# Substitutions in a minibinder against a bacterial N-acetyltransferase

Target, UDP-4-amino-4,6-dideoxy-N-acetyl-beta-L-altrosamine N-acetyltransferase: MGHYLMNNNSPRHISLIPILEVDSNIQSRVRDIRNEDAVRKWMYTDHFISEDEHLAWLDQLRIDSKQRVFVVLNEDNNPLGAVSVNALDRRHRKSDWAFYLTSTSRGGMGAALEFAFIDFVFDTLALEKLNCEVLEGNDSVVKLHKKFGFVEEGFRRSNIIKEGRRIGVHLLGLLNCEWRTSRQAIYDKYKSRFDQFTFSISFNRE

Starting binder, 79 residues: MELSPEVRRLLRRFKRRQSRRNFERLMRAAVREYGFLDFFRILRKEFGPENVRKFLRRFRRELQKSSEENREFQDWFIR

Modelled complex:
């Protein structure tokens, strides 16, 4: 009856919902994704995030006006990862952003997410500049950001310690005006991948 | 975790009278000695999550100021 209308080519819908607005089960599963070897490898910390650390972090997030963290959810309400703005600066109209996705995420979802999130940052948050950091060695993510017009602005040598070794950090940035110029061409180039997904982003300006 | 004599003393004082002044003194000492994240871990262990939520509402301004002074702790869960 109603299911006859489903088309195999229908886009998969992805919801971005503030982590503080999802239930504790989903919050716990986001911690599990953060702790996956493939994810944790590219984060500032070495250790596994414990349950009590994660719960304490969620509490402090409740009072942090400069960080907004969204859970990435599929149509079945299963978390696929997280995406955030950090160091949100309304005076200078800029922010950092970061994301991670479960290792089992497939297709072009990461790239489609980045496209949609850049739109959100520049259109909905009305920012002028978006910054991000990528750990030395994570070349695929640097290349991904550059496909969206991010410019490498610097490299902080020996910036962090990972597993007893010091590694650097790539610094990248994208301007709203640059995005407005290049956005359509990027969309047209990757249309068949991006059209596999639709995004909704739940956002309360408070 | 084993708390220092200073933090234990301030914790006992806050338990006796949950005033804004006693909270701020406890917070400053615990954050200085253990860090901002571990301060929340101490609060959760000593008072439970419901009371921590009440403290987040009641002492929001003090916590936000401390959070800004200790920004790097919040970012490492995402970065």
């Amino acid at each position: 009856m109603g299911h006859y209308l489903m088309n195999n080519n229908s886009p998969r819908h992805i919801s971005l919902i503030p982590i503080l607005e999802v239930d504790s089960n989903i919050q716990s599963r986001v911690r599990d994704i953060r702790n996956e070897d493939a994810v944790r490898k590219w984060m500032y910390t070495d250790h596994f995030i414990s349950e009590d650390e994660h719960l304490a972090w969620l509490d402090q997030l409740r009072i942090d006006s400069k960080q907004r963290v969204f859970v990435v959810l599929n149509e079945d309400n299963n978390p696929l990862g997280a995406v955030s703005v950090n160091a949100l600066d309304r005076r200078h109209r800029k922010s950092d952003w970061a994301f991670y996705l479960t290792s089992t995420s497939r297709g072009g979802m990461g790239a489609a997410l980045e496209f949609a999130f850049i739109d959100f940052v520049f259109d909905t948050l009305a920012l002028e500049k978006l910054n991000c950091e990528v750990l030395e060695g994570n070349d695929s993510v640097v290349k991904l950001h550059k496909k969206f017009g991010f410019v490498e602005e610097g490299f902080r040598r020996s910036n962090i310690i990972k597993e007893g070794r010091r590694i650097g950090v790539h610094l990248l940035g994208l301007l709203n005006c640059e995005w407005r110029t290049s956005r359509q061409a990027i969309y047209d180039k990757y249309k068949s991948r991006f059209d596999q997904f639709t995004f909704s982003i739940s956002f309360n300006r408070e | 975790m084993e708390l220092s004599p200073e933090v234990r003393r301030l914790l006992r004082r806050f338990k006796r009278r949950q005033s804004r002044r006693n909270f701020e003194r406890l917070m400053r000492a615990a954050v200085r000695e253990y860090g901002f994240l571990d301060f929340f871990r101490i609060l959760r262990k000593e008072f439970g999550p419901e009371n921590v939520r009440k403290f987040l509402r009641r002492f929001r301004r003090e916590l936000q100021k401390s959070s800004e002074e200790n920004r790097e702790f919040q970012d490492w869960f995402i970065r």

Binder helices 3 and 4 lay against target helix residues 52–63, where nonpolar A56, W57 and I63 sit among acidic D52, E53 and D59. The binder's C-terminal loop reached target R34, Y44 and E133. All structures and binding effects came from computation, not experiment. Each mutant was compared with the parent, the best design up to that point.

## F73N

Binder loop residue F73 only grazed target Q60. Its replacement by asparagine gave a binder predicted to be tighter than the parent, and was carried forward. N73 made no steady contact, while binder D75 traded a hydrogen bond to target Q67 for packing against target N86. These contacts do not explain the gain.

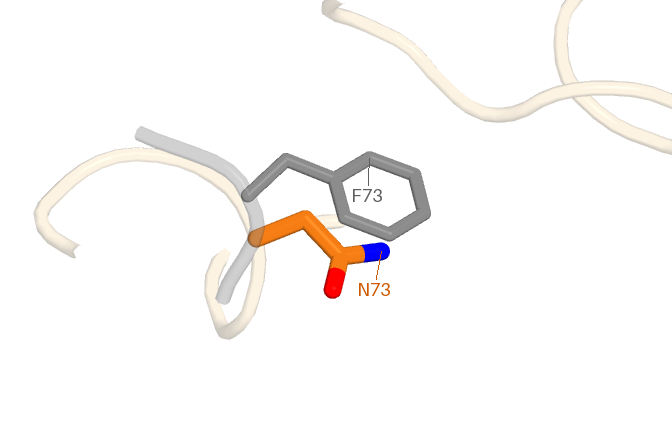
F73N, with the old side chain gray and the new one orange; target residues, otherwise blue, are too distant to appear. The close-ups each come from a single predicted structure, whose polar contacts are dashed; the description keeps to bonds found in a majority of the models.

## Q64F + S67R + R71H + R79G

In helix 4, Q64 touched target I63, and S67 grazed target I63 and D64. In the loop, R71 formed a salt bridge with target D64, while R79 paired with target E133 and hydrogen-bonded to target Y44. Modelling suggested that these substitutions would severely compromise binding. R67 gained a salt bridge to target D64, but H71 and G79 lost theirs, probably loosening the loop.

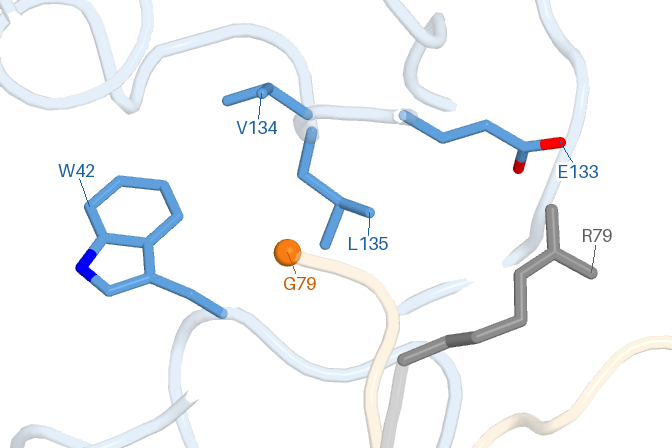
R79G near target W42, E133, V134 and L135, with the old binder superimposed on the new pose.

## F36Y + V52F + R53I + D75I

F36 in helix 3 touched target Q60 and I63. In helix 4, V52 grazed target D59 and R53 lay against target R62, while loop residue D75 met target N86. Together, the substitutions yielded a far looser predicted binder. It could not be placed reliably, leaving the cause unresolved.

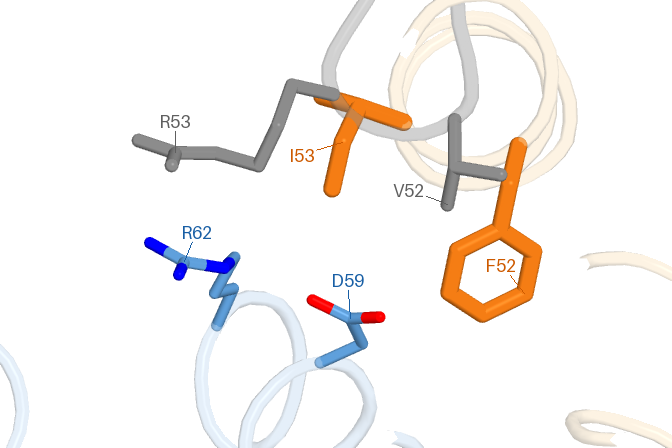
R53I and V52F with target D59 and R62.

## F36L

F36 spanned target Q60 and I63. Relative to the parent, leucine made the computed interaction neither stronger nor weaker, and was not kept. L36 touched only target Q60, suggesting that the ring's longer reach mattered little.

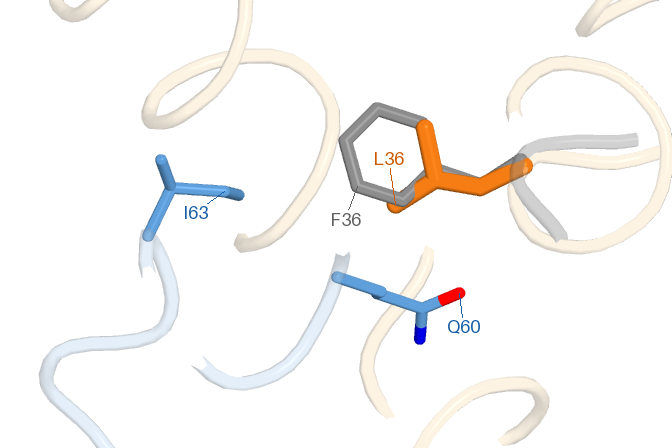
F36L with target Q60 and I63.

## R44Y

R44 in helix 3 rested on target L55 and A56 and formed a salt bridge with target D59. With tyrosine, the predicted outcome was a steep decline, and no dependable pose emerged. A rigid, neutral ring probably could not replace arginine's combination of flexible packing and charge pairing.

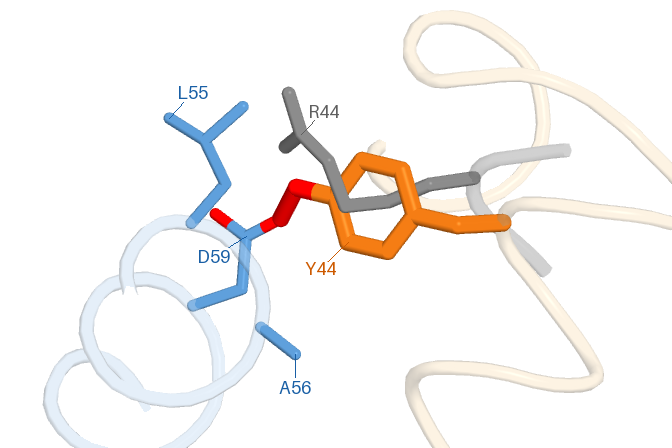
R44Y with target L55, A56 and D59.

## F40S + R41F + R71K + I78F

In helix 3, F40 covered target A56, D59 and Q60, and R41 paired with target D52. In the loop, R71 paired with target D64, and I78 touched target strand residues including A98 and Y100. The resulting mutant was predicted to bind far more loosely than the parent. Its placement was uncertain, though losing the F40 ring or R41 charge may have contributed.

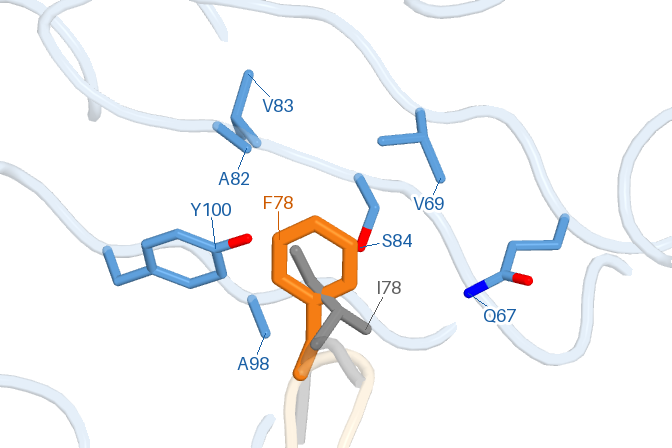
I78F among target residues including V69, S84, A98 and Y100.

## L37T + L63I + K65F + R71K

L37 in helix 3 touched target A56 and W57. In helix 4, L63 met target I63 and K65 had no steady partner, while loop residue R71 engaged target D64 and K66. With these substitutions, binding was expected to suffer greatly. The model settled on no clear pose, and no single cause could be identified.

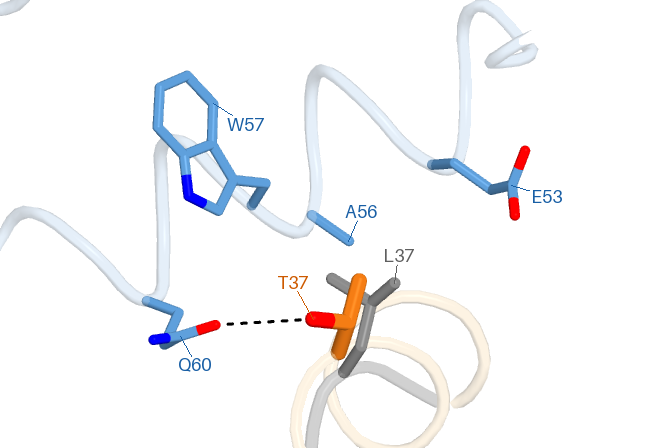
L37T with target E53, A56, W57 and Q60.

## S67R + Q74P + W76P

S67 skimmed target I63 and D64. In the loop, Q74 touched target Q60, and W76 lay against target T45, H47 and I49. These substitutions yielded a tighter predicted binder, which became the parent.

R67 lay along target Q60 and I63 and paired with target D64. P74 met target Y44, P76 preserved a backbone hydrogen bond to target R34, and binder D75 gained hydrogen bonds to target W57 and Q67. The new charge pair and a proline-stiffened loop may both have helped.

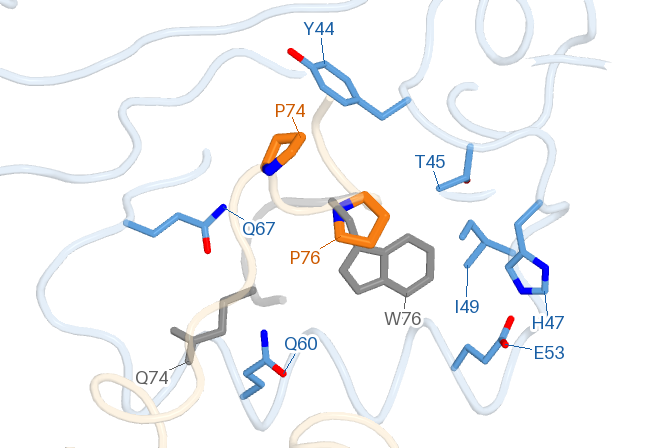
W76P and Q74P with target residues including Y44, T45, I49 and Q60.

## L37E + V52H + F77M

L37 contacted target A56 and W57, V52 grazed target D59, and loop residue F77 nestled among target I49, E53, H54 and W57. The substitutions made the modelled interaction much weaker than the parent's. The pose was unreliable, but a carboxylate facing a nonpolar patch on an acidic helix was plausibly unfavorable.

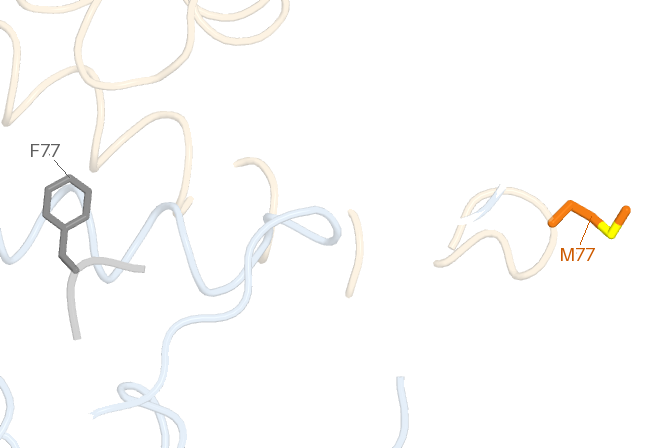
F77M, with the old binder superimposed on the new pose and no target residue near enough to draw.

## F36L

In the current parent, F36 still touched target Q60 and I63. When leucine was tried again, the predicted outcome was essentially no change, and the parent stood. L36 retained only target Q60, and binder R44 lost contact with target A56, apparently at little cost.

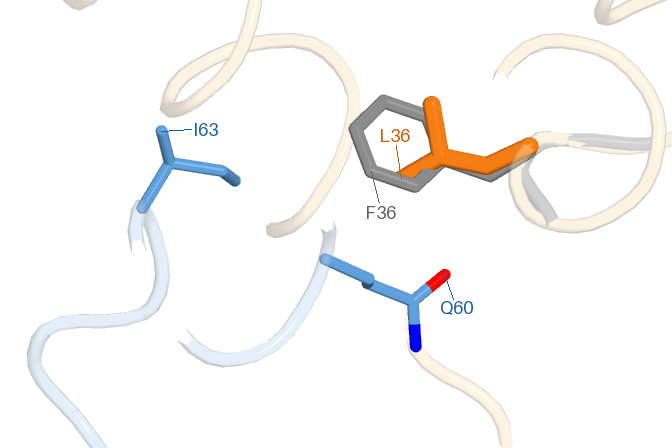
F36L beside target Q60 and I63.

## F40N + R53E + L56W + R67M

F40 covered target A56, D59 and Q60. In helix 4, R53 adjoined target R62, L56 touched target D59, R62 and I63, and R67 paired with target D64. This mutant was computed to be a far looser binder than the parent, and its position was poorly defined. Lost packing and charge pairing may have outweighed any relief of repulsion from target R62.

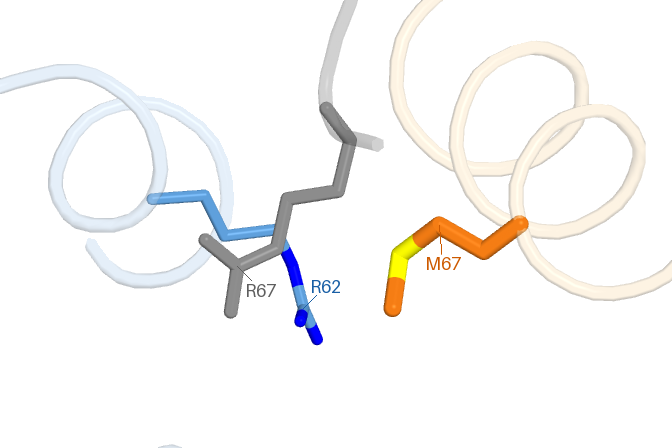
R67M near target R62, with the old binder superimposed on the new pose.

## L37W + R53E + Q64Y + P74L

L37 touched target A56 and W57, R53 met target R62, Q64 hydrogen-bonded to the backbone of target I63, and P74 rested on target Y44. Replacing all four would, by prediction, badly impair binding. No trustworthy pose resulted, so crowding by tryptophan is only one possible reason.

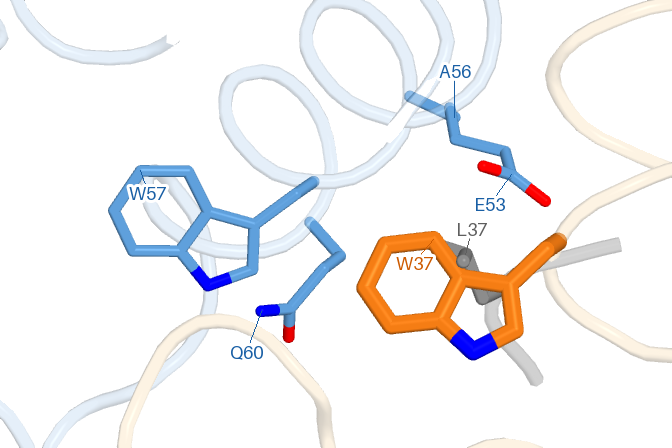
L37W with target E53, A56, W57 and Q60.

## Y34H + F36L + L37V + F77Y

Y34 in helix 2 had no steady contact. F36 touched target Q60 and I63, L37 met target A56 and W57, and F77 sat among target I49, E53, H54 and W57. The combination yielded a tighter predicted binder and became the parent.

Y77 kept most of the ring's packing, adding a hydrogen bond to target E53 and a backbone hydrogen bond to target R34. V37 kept its partners and added target Q60, L36 touched only target Q60, and H34 remained unengaged. The tyrosine hydroxyl and compact valine are plausible contributors, although neither was tested alone.

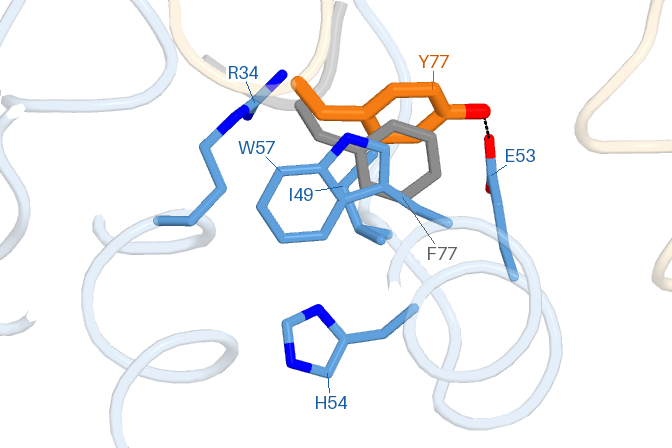
F77Y with target R34, I49, E53, H54 and W57.

## R71N

R71 formed a salt bridge with target D64 and leaned on target K66. Relative to the parent, asparagine made the predicted interaction weaker. N71 held neither contact, probably because it is shorter and uncharged.

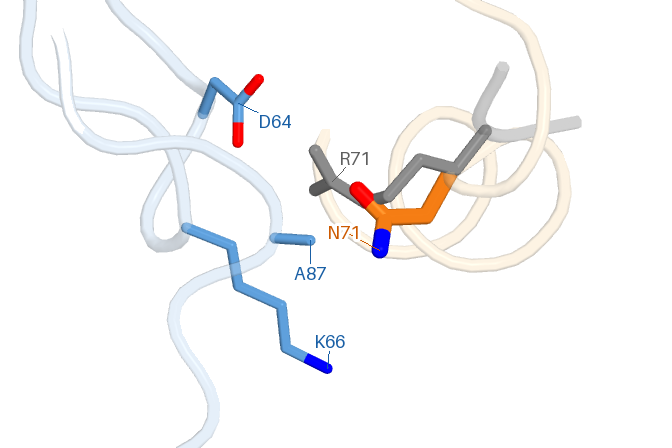
R71N with target D64, K66 and A87.

## L56F + R71E + I78T

L56 touched target D59, R62 and I63, R71 paired with target D64, and I78 rested on target Y100. The computed outcome of replacing them was a large decline. F56 kept only target D59, E71 lost the salt bridge, and T78 left target Y100 while hydrogen-bonding to target Q67 and N86. Binder R60 and R67 also lost contact with target I63. Charge reversal and poorer helix packing probably outweighed the new bonds.

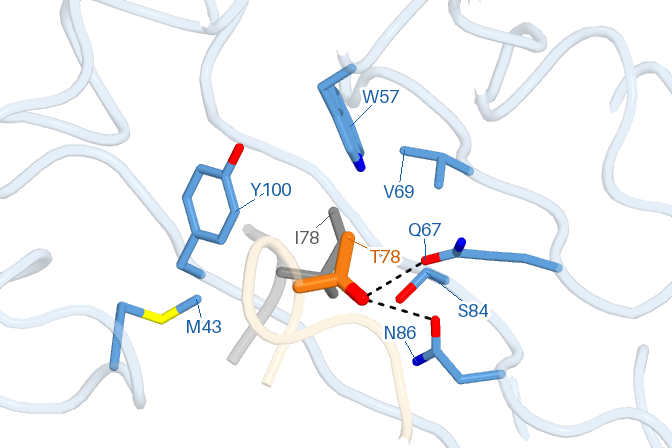
I78T with target residues including W57, Q67, N86 and Y100.

## The best design and the target's preferences

The best design carried Y34H + F36L + L37V + S67R + F73N + Q74P + W76P + F77Y and was predicted to bind far better than the start.

Final binder: MELSPEVRRLLRRFKRRQSRRNFERLMRAAVREHGLVDFFRILRKEFGPENVRKFLRRFRRELQKSREENRENPDPYIR

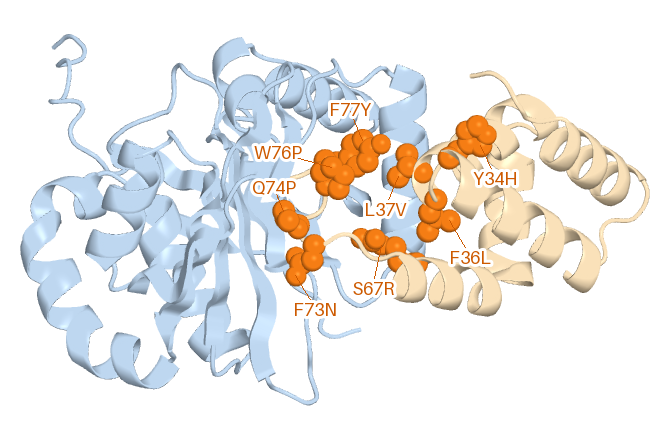
The final complex, with the target pale blue, the binder pale orange and substituted side chains as orange spheres.

The predictions favored nonpolar binder residues along the target helix: V37 and F40 over target A56 and Q60, and L56 and L63 against target I63. Leucine and phenylalanine served equally at binder position 36. Around this core, arginines met the target's acids, with R41 at target D52, R44 at target D59, and both R67 and R71 at target D64.

The favored loop had asparagine at position 73, which ultimately hydrogen-bonded to target D96, and prolines flanking a hydrogen-bonding D75. It ended with a hydrogen-bonding aromatic at 77, an aliphatic residue at 78 against target Y100, and an arginine at 79 engaging target Y44 and E133.

The clearest predicted liabilities were R44Y and R71N, each of which removed a salt-bridging arginine. The predictions also disfavored polar or very bulky residues at binder position 37, small polar residues at 40 and aromatics at 56, although that evidence came only from combined substitutions.